# Mutating a nanobody against a Verrucomicrobiota protein

The target is a peptidoglycan binding-like domain-containing protein from a Verrucomicrobiota bacterium.

Target sequence: MYGYDGLPPDQIIANVQYALQQLGYFSEAVDGVLGGVTRSAIEDYQVENNLPVTGAIDRPLLISLGFIR

Starting nanobody, numbered sequentially along the chain: QVQLVESGGGLVQAGGSLRLSCAASGRTSDLYAMGWFRQAQGKEREFVATIILKVGITYYTNSVKGRFTISRDDATNTVYLQMNSLKPEDTAIYYCAAESEARLLFPEKESDYDYWGQGTQVTVSS

The predicted pose of the binder on its target:
Amino acid sequence: MYGYDGLPPDQIIANVQYALQQLGYFSEAVDGVLGGVTRSAIEDYQVENNLPVTGAIDRPLLISLGFIR
Amino acid sequence: QVQLVESGGGLVQAGGSLRLSCAASGRTSDLYAMGWFRQAQGKEREFVATIILKVGITYYTNSVKGRFTISRDDATNTVYLQMNSLKPEDTAIYYCAAESEARLLFPEKESDYDYWGQGTQVTVSS
């Protein structure tokens, strides 16, 4: 998560959770906490979109979700 | 360069519906997001809704959630704003806007958008 130009980590996590929720991968509350449910949702998205399955908010994930280029 | 042309504005009774359209032309392949802002007489222009074009993720201001739906037709580079359950406070000039720069935060600030349409008037009578 670090290296995204000083943005608060919880806001970045919340934005990812919101995106995954809209796409049908995340059904819990958007709370900005990178817990096990969030990591599993990230992994499911990564598998279905042919990304490295890291369970982490990394650059390929952010590009795929449209947050960065 | 990108040109945006809005249509679909008009006069409608409270509780009614309207659909706004925004057609984009020019160098549209680099667009990141398209959305809608509105400006009521005597007020600042405010964010209404946006869609991230590649992934279809949408964002709405709280006052329109559940009543407005933004959608896109990629084949025609057109974005729609379906406005239901309209209220007099929705009266405003509605502007289409487009952004070529991806962002880590929600793209809700006017300064985030590079291209703007001419605006279309929506008037909701009580």
């Amino acid at each position: 998560m670090y290296g995204y130009d000083g943005l608060p980590p919880d806001q970045i996590i919340a934005n990812v959770q919101y995106a995954l929720q809209q796409l049908g991968y995340f059904s819990e509350a958007v709370d900005g906490v990178l817990g096990g449910v969030t990591r599993s949702a990230i992994e499911d998205y990564q598998v279905e979109n042919n990304l490295p399955v890291t369970g982490a908010i990394d650059r390929p994930l952010l590009i795929s979700l449209g947050f960065i280029r | 360069q990108v040109q945006l042309v809005e249509s679909g504005g008009g006069l409608v009774q409270a509780g009614g519906s309207l659909r706004l359209s925004c057609a984009a032309s020019g160098r549209t392949s680099d667009l990141y997001a398209m959305g809608w802002f509105r400006q009521a007489q005597g007020k600042e222009r405010e964010f209404v809704a946006t869609i991230i074009l590649k992934v279809g993720i949408t964002y709405y201001t709280n006052s329109v959630k559940g009543r407005f739906t933004i959608s896109r037709d990629d084949a025609t580079n057109t974005v729609y704003l379906q406005m239901n359950s309209l209220k007099p406070e929705d009266t405003a000039i509605y502007y289409c806007a487009a952004e070529s720069e991806a962002r880590l935060l929600f793209p809700e600030k006017e300064s985030d958008y590079d291209y703007w349409g001419q605006g279309t008037q929506v008037t909701v009578s009580s």

All structures and binding effects described here are computed, and none has been measured.

## Trial 1: I57T

I57T puts a small polar side chain into the nanobody's CDR2. The starting design has no reliable pose on the target, so I57 has no assignable contacts. Predicted affinity is lower, and the parent sequence is kept. The mutant's placement is also uncertain, which leaves the decline unexplained.

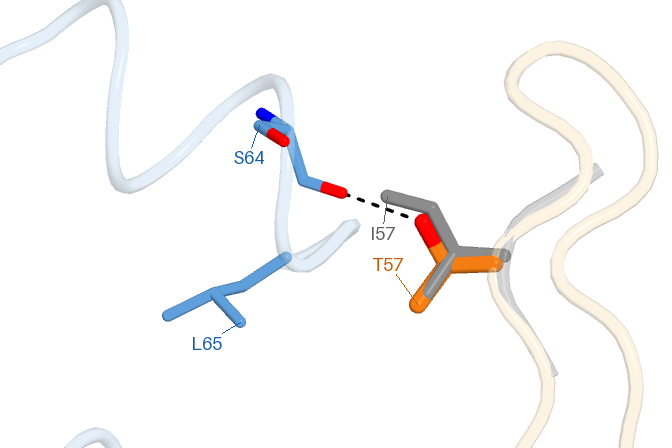
I57T near target S64 and L65, with the old binder overlaid on the new pose, the old side chain gray, the new one orange and target residues blue. In every panel, a dashed line is a polar contact in that particular model; a bond that most other predictions lack is treated as absent in the text.

## Trial 2: L104Q

In CDR3, L104Q exchanges a leucine with no established partner for a polar amide. The predicted effect is negative. No dependable binding mode emerges, and the leucine stays.

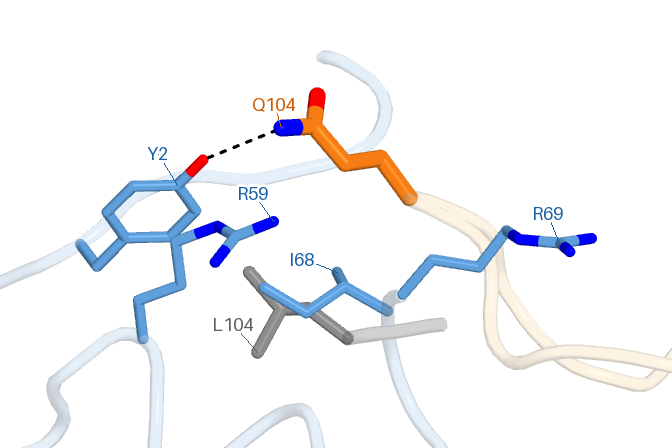
L104Q, overlaid on the new pose, with target Y2, R59, I68 and R69.

## Trial 3: L104F/L105Y

L104F/L105Y makes two neighbouring CDR3 leucines aromatic, neither having defined contacts. This variant is expected to be a weaker binder and is dropped. The larger side chains fail to settle the pose, and their effects cannot be separated.

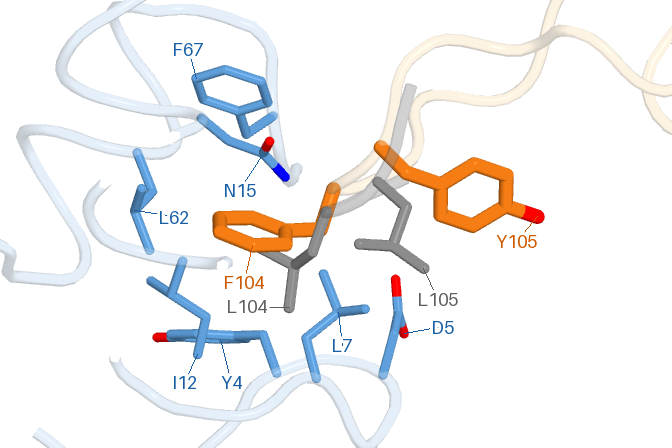
L104F/L105Y among target residues including Y4, I12, N15 and F67.

## Trial 4: Y32F/S100R/L104P

Y32F/S100R/L104P removes a hydroxyl from CDR1 and adds a positive charge and a proline to CDR3, all at positions without known partners. Predicted affinity falls, so the parent sequence stands. With the complex still poorly defined, no single mutation can be blamed.

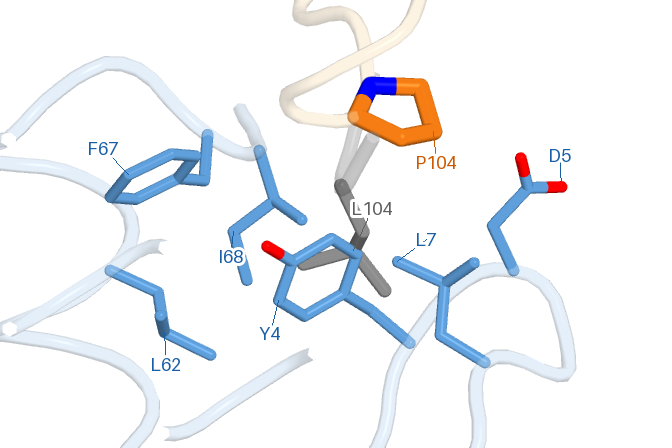
L104P with target residues including Y4, L7, L62 and F67.

## Trial 5: Y59G/L104S

Y59G/L104S strips a ring from CDR2 and shortens a CDR3 side chain, again with no trustworthy contacts to start from. The predicted effect is negative, and both mutations are discarded. The pose remains too uncertain to offer a structural reason.

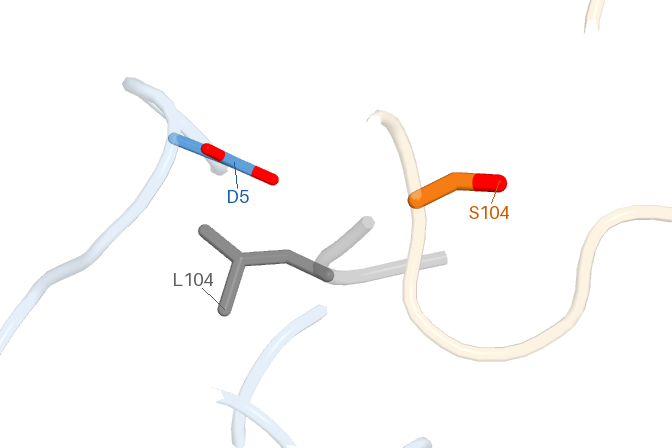
L104S, overlaid on the new pose, beside target D5.

## Trial 6: I52Y

I52Y replaces a branched CDR2 residue, whose contacts are undetermined, with a flat aromatic one. Predicted affinity is far higher, and the mutant becomes the parent sequence. The nanobody now takes up a credible pose, with Y52 resting against target F67. Packing between these aromatic residues may help, although relief from an awkwardly fitting isoleucine could matter as much.

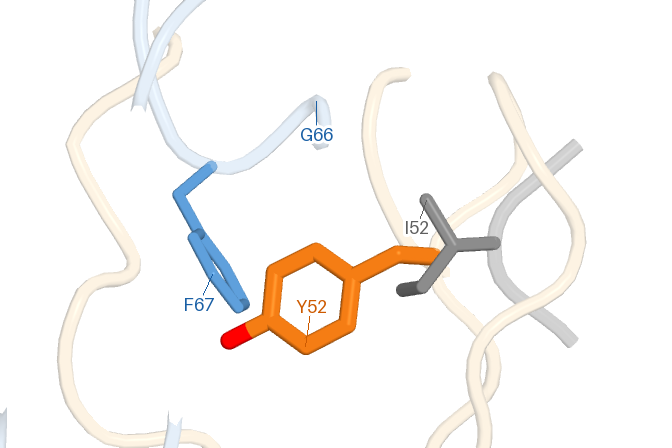
I52Y beside target G66 and F67.

## Trial 7: Y52I/I57V

Y52I/I57V restores the isoleucine at 52 and trims I57. In the parent sequence, Y52 meets target F67 while I57 lies against target A19 and L65. The result is expected to be a much weaker binder and is set aside. The defined pose disappears. Given trial 6, the reversion could account for this by itself, so the cost of valine is unknown.

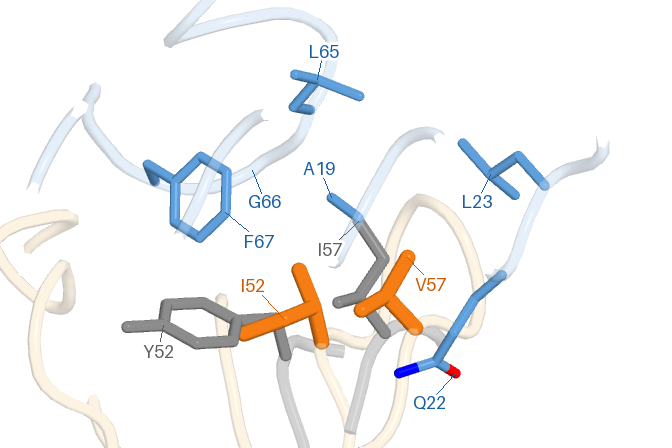
Y52I/I57V with target residues including A19, L65 and F67.

## Trial 8: Y32L/L104W

Y32L/L104W changes a CDR1 tyrosine that leans on target R69 and a CDR3 leucine that only grazes target F67. The predicted effect is positive, and both mutations enter the parent sequence.

L32 reaches target I68 as well as R69, and W104 packs against target M1, Y4 and I12. The nanobody's D30 backbone gains a hydrogen bond to target R69, while its A102 loses packing with target I68 and R69. The broad indole plausibly covers hydrophobic surface that leucine could not reach, but neither mutation is tested alone.

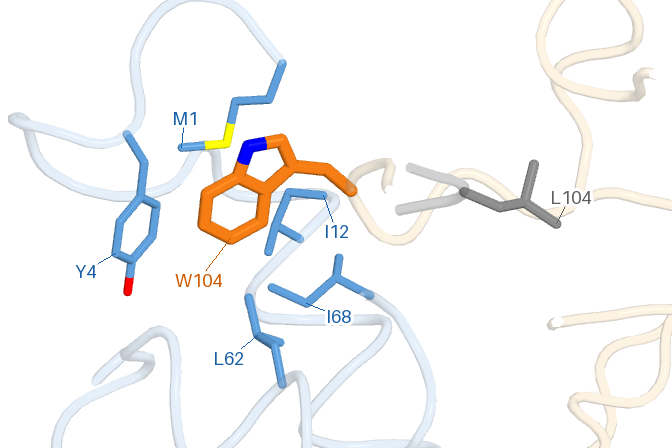
L104W, overlaid on the new pose, among target M1, Y4, I12, L62 and I68.

## Trial 9: P107N/K109S

P107N/K109S alters two CDR3 residues: P107 brushes target N15, and K109 has no lasting contact. Predicted affinity is much lower, and the pair is rejected. Neither new residue engages the target steadily. Target N15 gains packing from nanobody F106 but loses it from Y59, along with its hydrogen bond to the L105 backbone. This suggests an indirect effect through the shape of the loop.

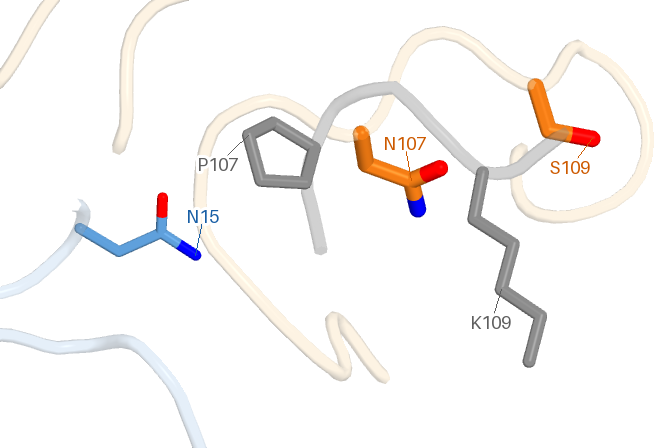
P107N/K109S with target N15.

## Trial 10: T58I/A102V/R103K

T58I/A102V/R103K spans CDR2 and CDR3. T58 hydrogen-bonds to target Q22 through both backbone and side chain, A102 lightly touches target R69, and R103 skims target F67 and I68. A weaker binder is expected, so the parent sequence is unchanged.

I58 keeps only the backbone bond, V102 packs against target I68 and R69, and K103 retains just a faint contact with I68. Losing the threonine hydroxyl may outweigh the added packing, though the three mutations cannot be disentangled.

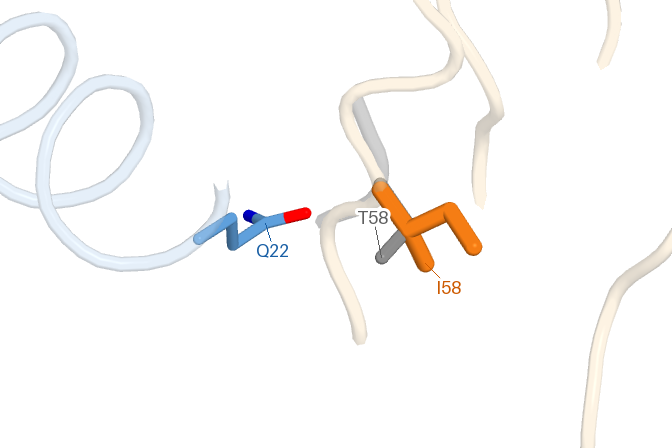
T58I beside target Q22.

## Trial 11: P107N

Here P107N alone replaces the proline that brushes target N15. The predicted effect is negative, though less severe than in trial 9, and the proline is retained. N107 sits at the edge of target Y4 and L7. The backbone hydrogen bond to target N15 passes from nanobody L105 to F106, hinting that in this parent sequence proline helps to position the loop.

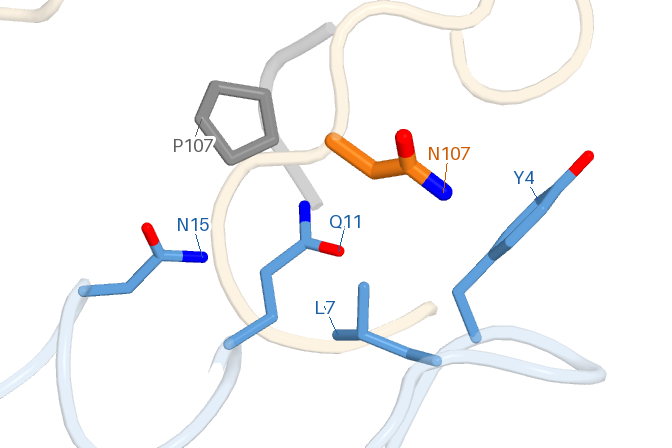
P107N with target Y4, L7, Q11 and N15.

## Trial 12: Y52G/P107N/E108T

Y52G/P107N/E108T removes the ring lying against target F67 and changes two CDR3 residues that make only glancing contact, P107 with target N15 and E108 with target Q11. Predicted affinity is higher, and all three mutations are carried forward.

G52 and T108 have no steady partners, and N107 just reaches target Q11. Nanobody I57 shifts from target L65 and F67 toward Y18 and Q22, and nanobody D30 gains packing on target R69. Glycine may give CDR2 room to settle differently, but no mutation can be credited individually. Evidently tyrosine at 52 is dispensable here, and P107N, unfavorable alone, can belong to a favorable combination.

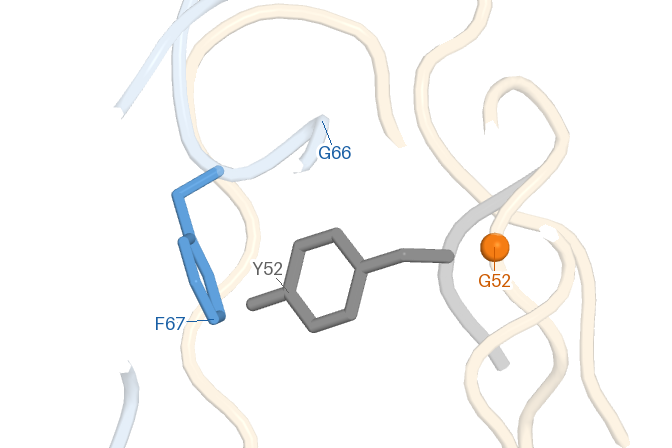
Y52G beside target G66 and F67.

## Trial 13: L32Y/S100T

L32Y/S100T returns tyrosine to a position where leucine packs against target I68 and R69, and enlarges a CDR3 serine that grazes R69. The variant is expected to be a far weaker binder and is not kept.

Y32 contacts only R69, to which the T100 backbone forms a hydrogen bond. Nanobody D30 loses its packing and salt bridge with that arginine, and nanobody R103 loses its backbone pairing with target F67. The added bulk may crowd the target's C-terminal end, with either mutation potentially responsible.

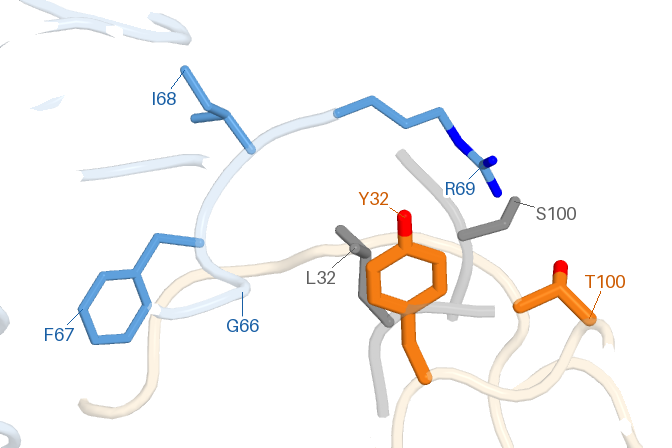
L32Y/S100T with target G66, F67, I68 and R69.

## Trial 14: K109S

K109S shortens a CDR3 lysine that has no persistent partner on the target. Predicted affinity is essentially unchanged, and the parent sequence is retained. Serine likewise stays clear of the interface. The larger drop in trial 9 may therefore reflect that particular combination and background.

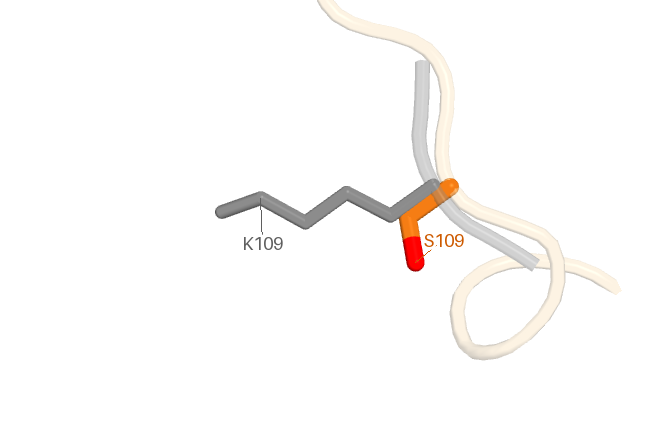
K109S, with no target residue near enough to be drawn.

## Trial 15: S100G

S100G deletes a side chain that makes only slight contact with target R69. The predicted effect is about neutral, so serine stays. The G100 backbone hydrogen-bonds to R69, as that of T100 does, and in neither case does the bond come with a net gain. The serine hydroxyl appears to contribute little.

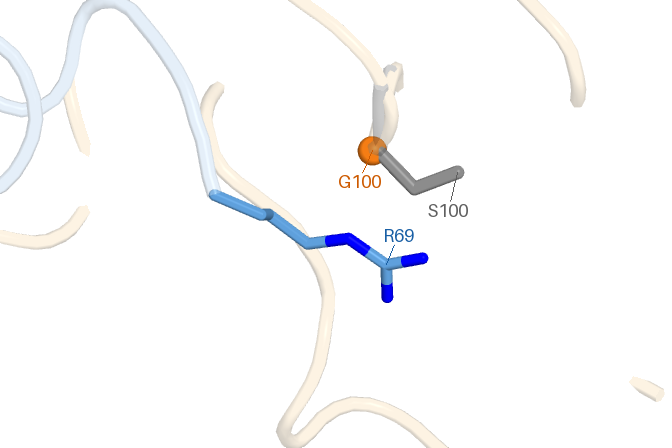
S100G beside target R69.

## Trial 16: D30Q

D30Q neutralizes the CDR1 aspartate that packs against target R69 and forms a salt bridge with it. The mutant is expected to bind about as well as the parent sequence, which is kept. Q30 scarcely reaches the arginine, suggesting that the salt bridge adds little, as is common for ion pairs exposed to water.

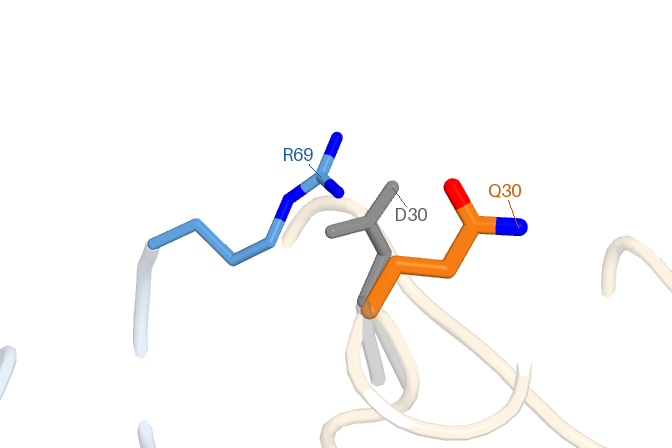
D30Q beside target R69.

## Trial 17: D30S

D30S replaces the same salt-bridging aspartate with a smaller polar residue. Predicted affinity again hardly moves, and D30 remains. S30 makes a backbone hydrogen bond to target R69. As both neutral replacements are tolerated, this position does not seem to need a charge.

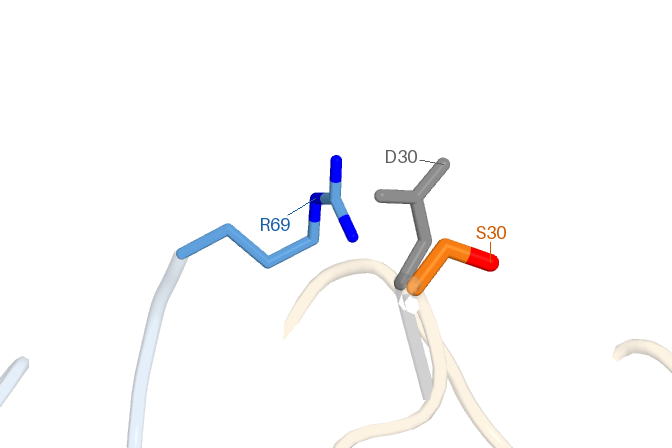
D30S beside target R69.

## Trial 18: F106R

F106R puts a charged side chain in place of the CDR3 phenylalanine that lies across target A14, N15 and Y18. The predicted effect is strongly negative, and phenylalanine is kept. R106 finds no stable contact, and packing is also lost between nanobody I57 and target Q22, and between nanobody W104 and target I68. Arginine probably cannot replace a nonpolar ring on this helical surface, and the neighbouring contacts seem to loosen as a result.

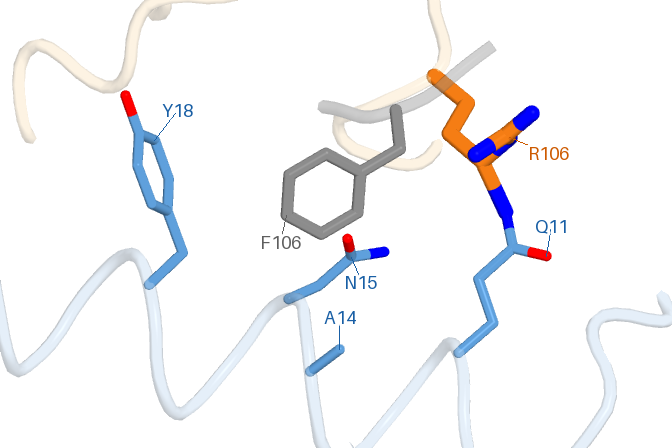
F106R with target Q11, A14, N15 and Y18.

## What the target wants from a binder

The best design comes from trial 12 and differs from the start by Y32L/I52G/L104W/P107N/E108T. Its interface is modelled with confidence, and its predicted affinity is far higher than that of the starting nanobody.

Final sequence: QVQLVESGGGLVQAGGSLRLSCAASGRTSDLLAMGWFRQAQGKEREFVATIGLKVGITYYTNSVKGRFTISRDDATNTVYLQMNSLKPEDTAIYYCAAESEARWLFNTKESDYDYWGQGTQVTVSS

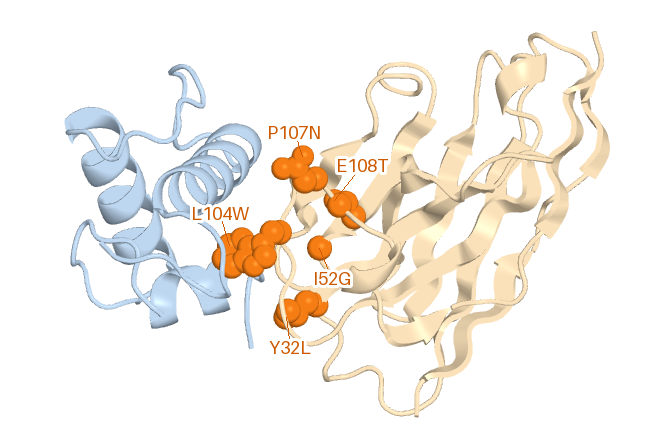
The final complex, with the target pale blue, the binder pale orange and side chains that differ from the start as orange spheres.

The predictions favor large hydrophobic side chains in CDR3. W104 packs among target Y4, L7, I12, N15, L62, F67 and I68 and hydrogen-bonds to D5. L105 meets target Y18 and F67, while F106 covers target A14, N15 and Y18. Backbone hydrogen bonds link nanobody L105 to target N15 and nanobody R103 to target F67.

In CDR2, the modelled interface uses nonpolar I57 against target Y18, A19, Q22 and L23, aromatic Y59 against Y18, and the hydroxyl of T58 to bond with Q22. In CDR1, leucine at 32 suits target I68 and R69. Positions 30 and 109 tolerate the neutral polar residues tried, and 100 accepts glycine.

The predictions argue against arginine at 106, isoleucine at 52, and added bulk at 32 and 100 together. They also counsel care with changes around 107, whose effects depend on the rest of the sequence.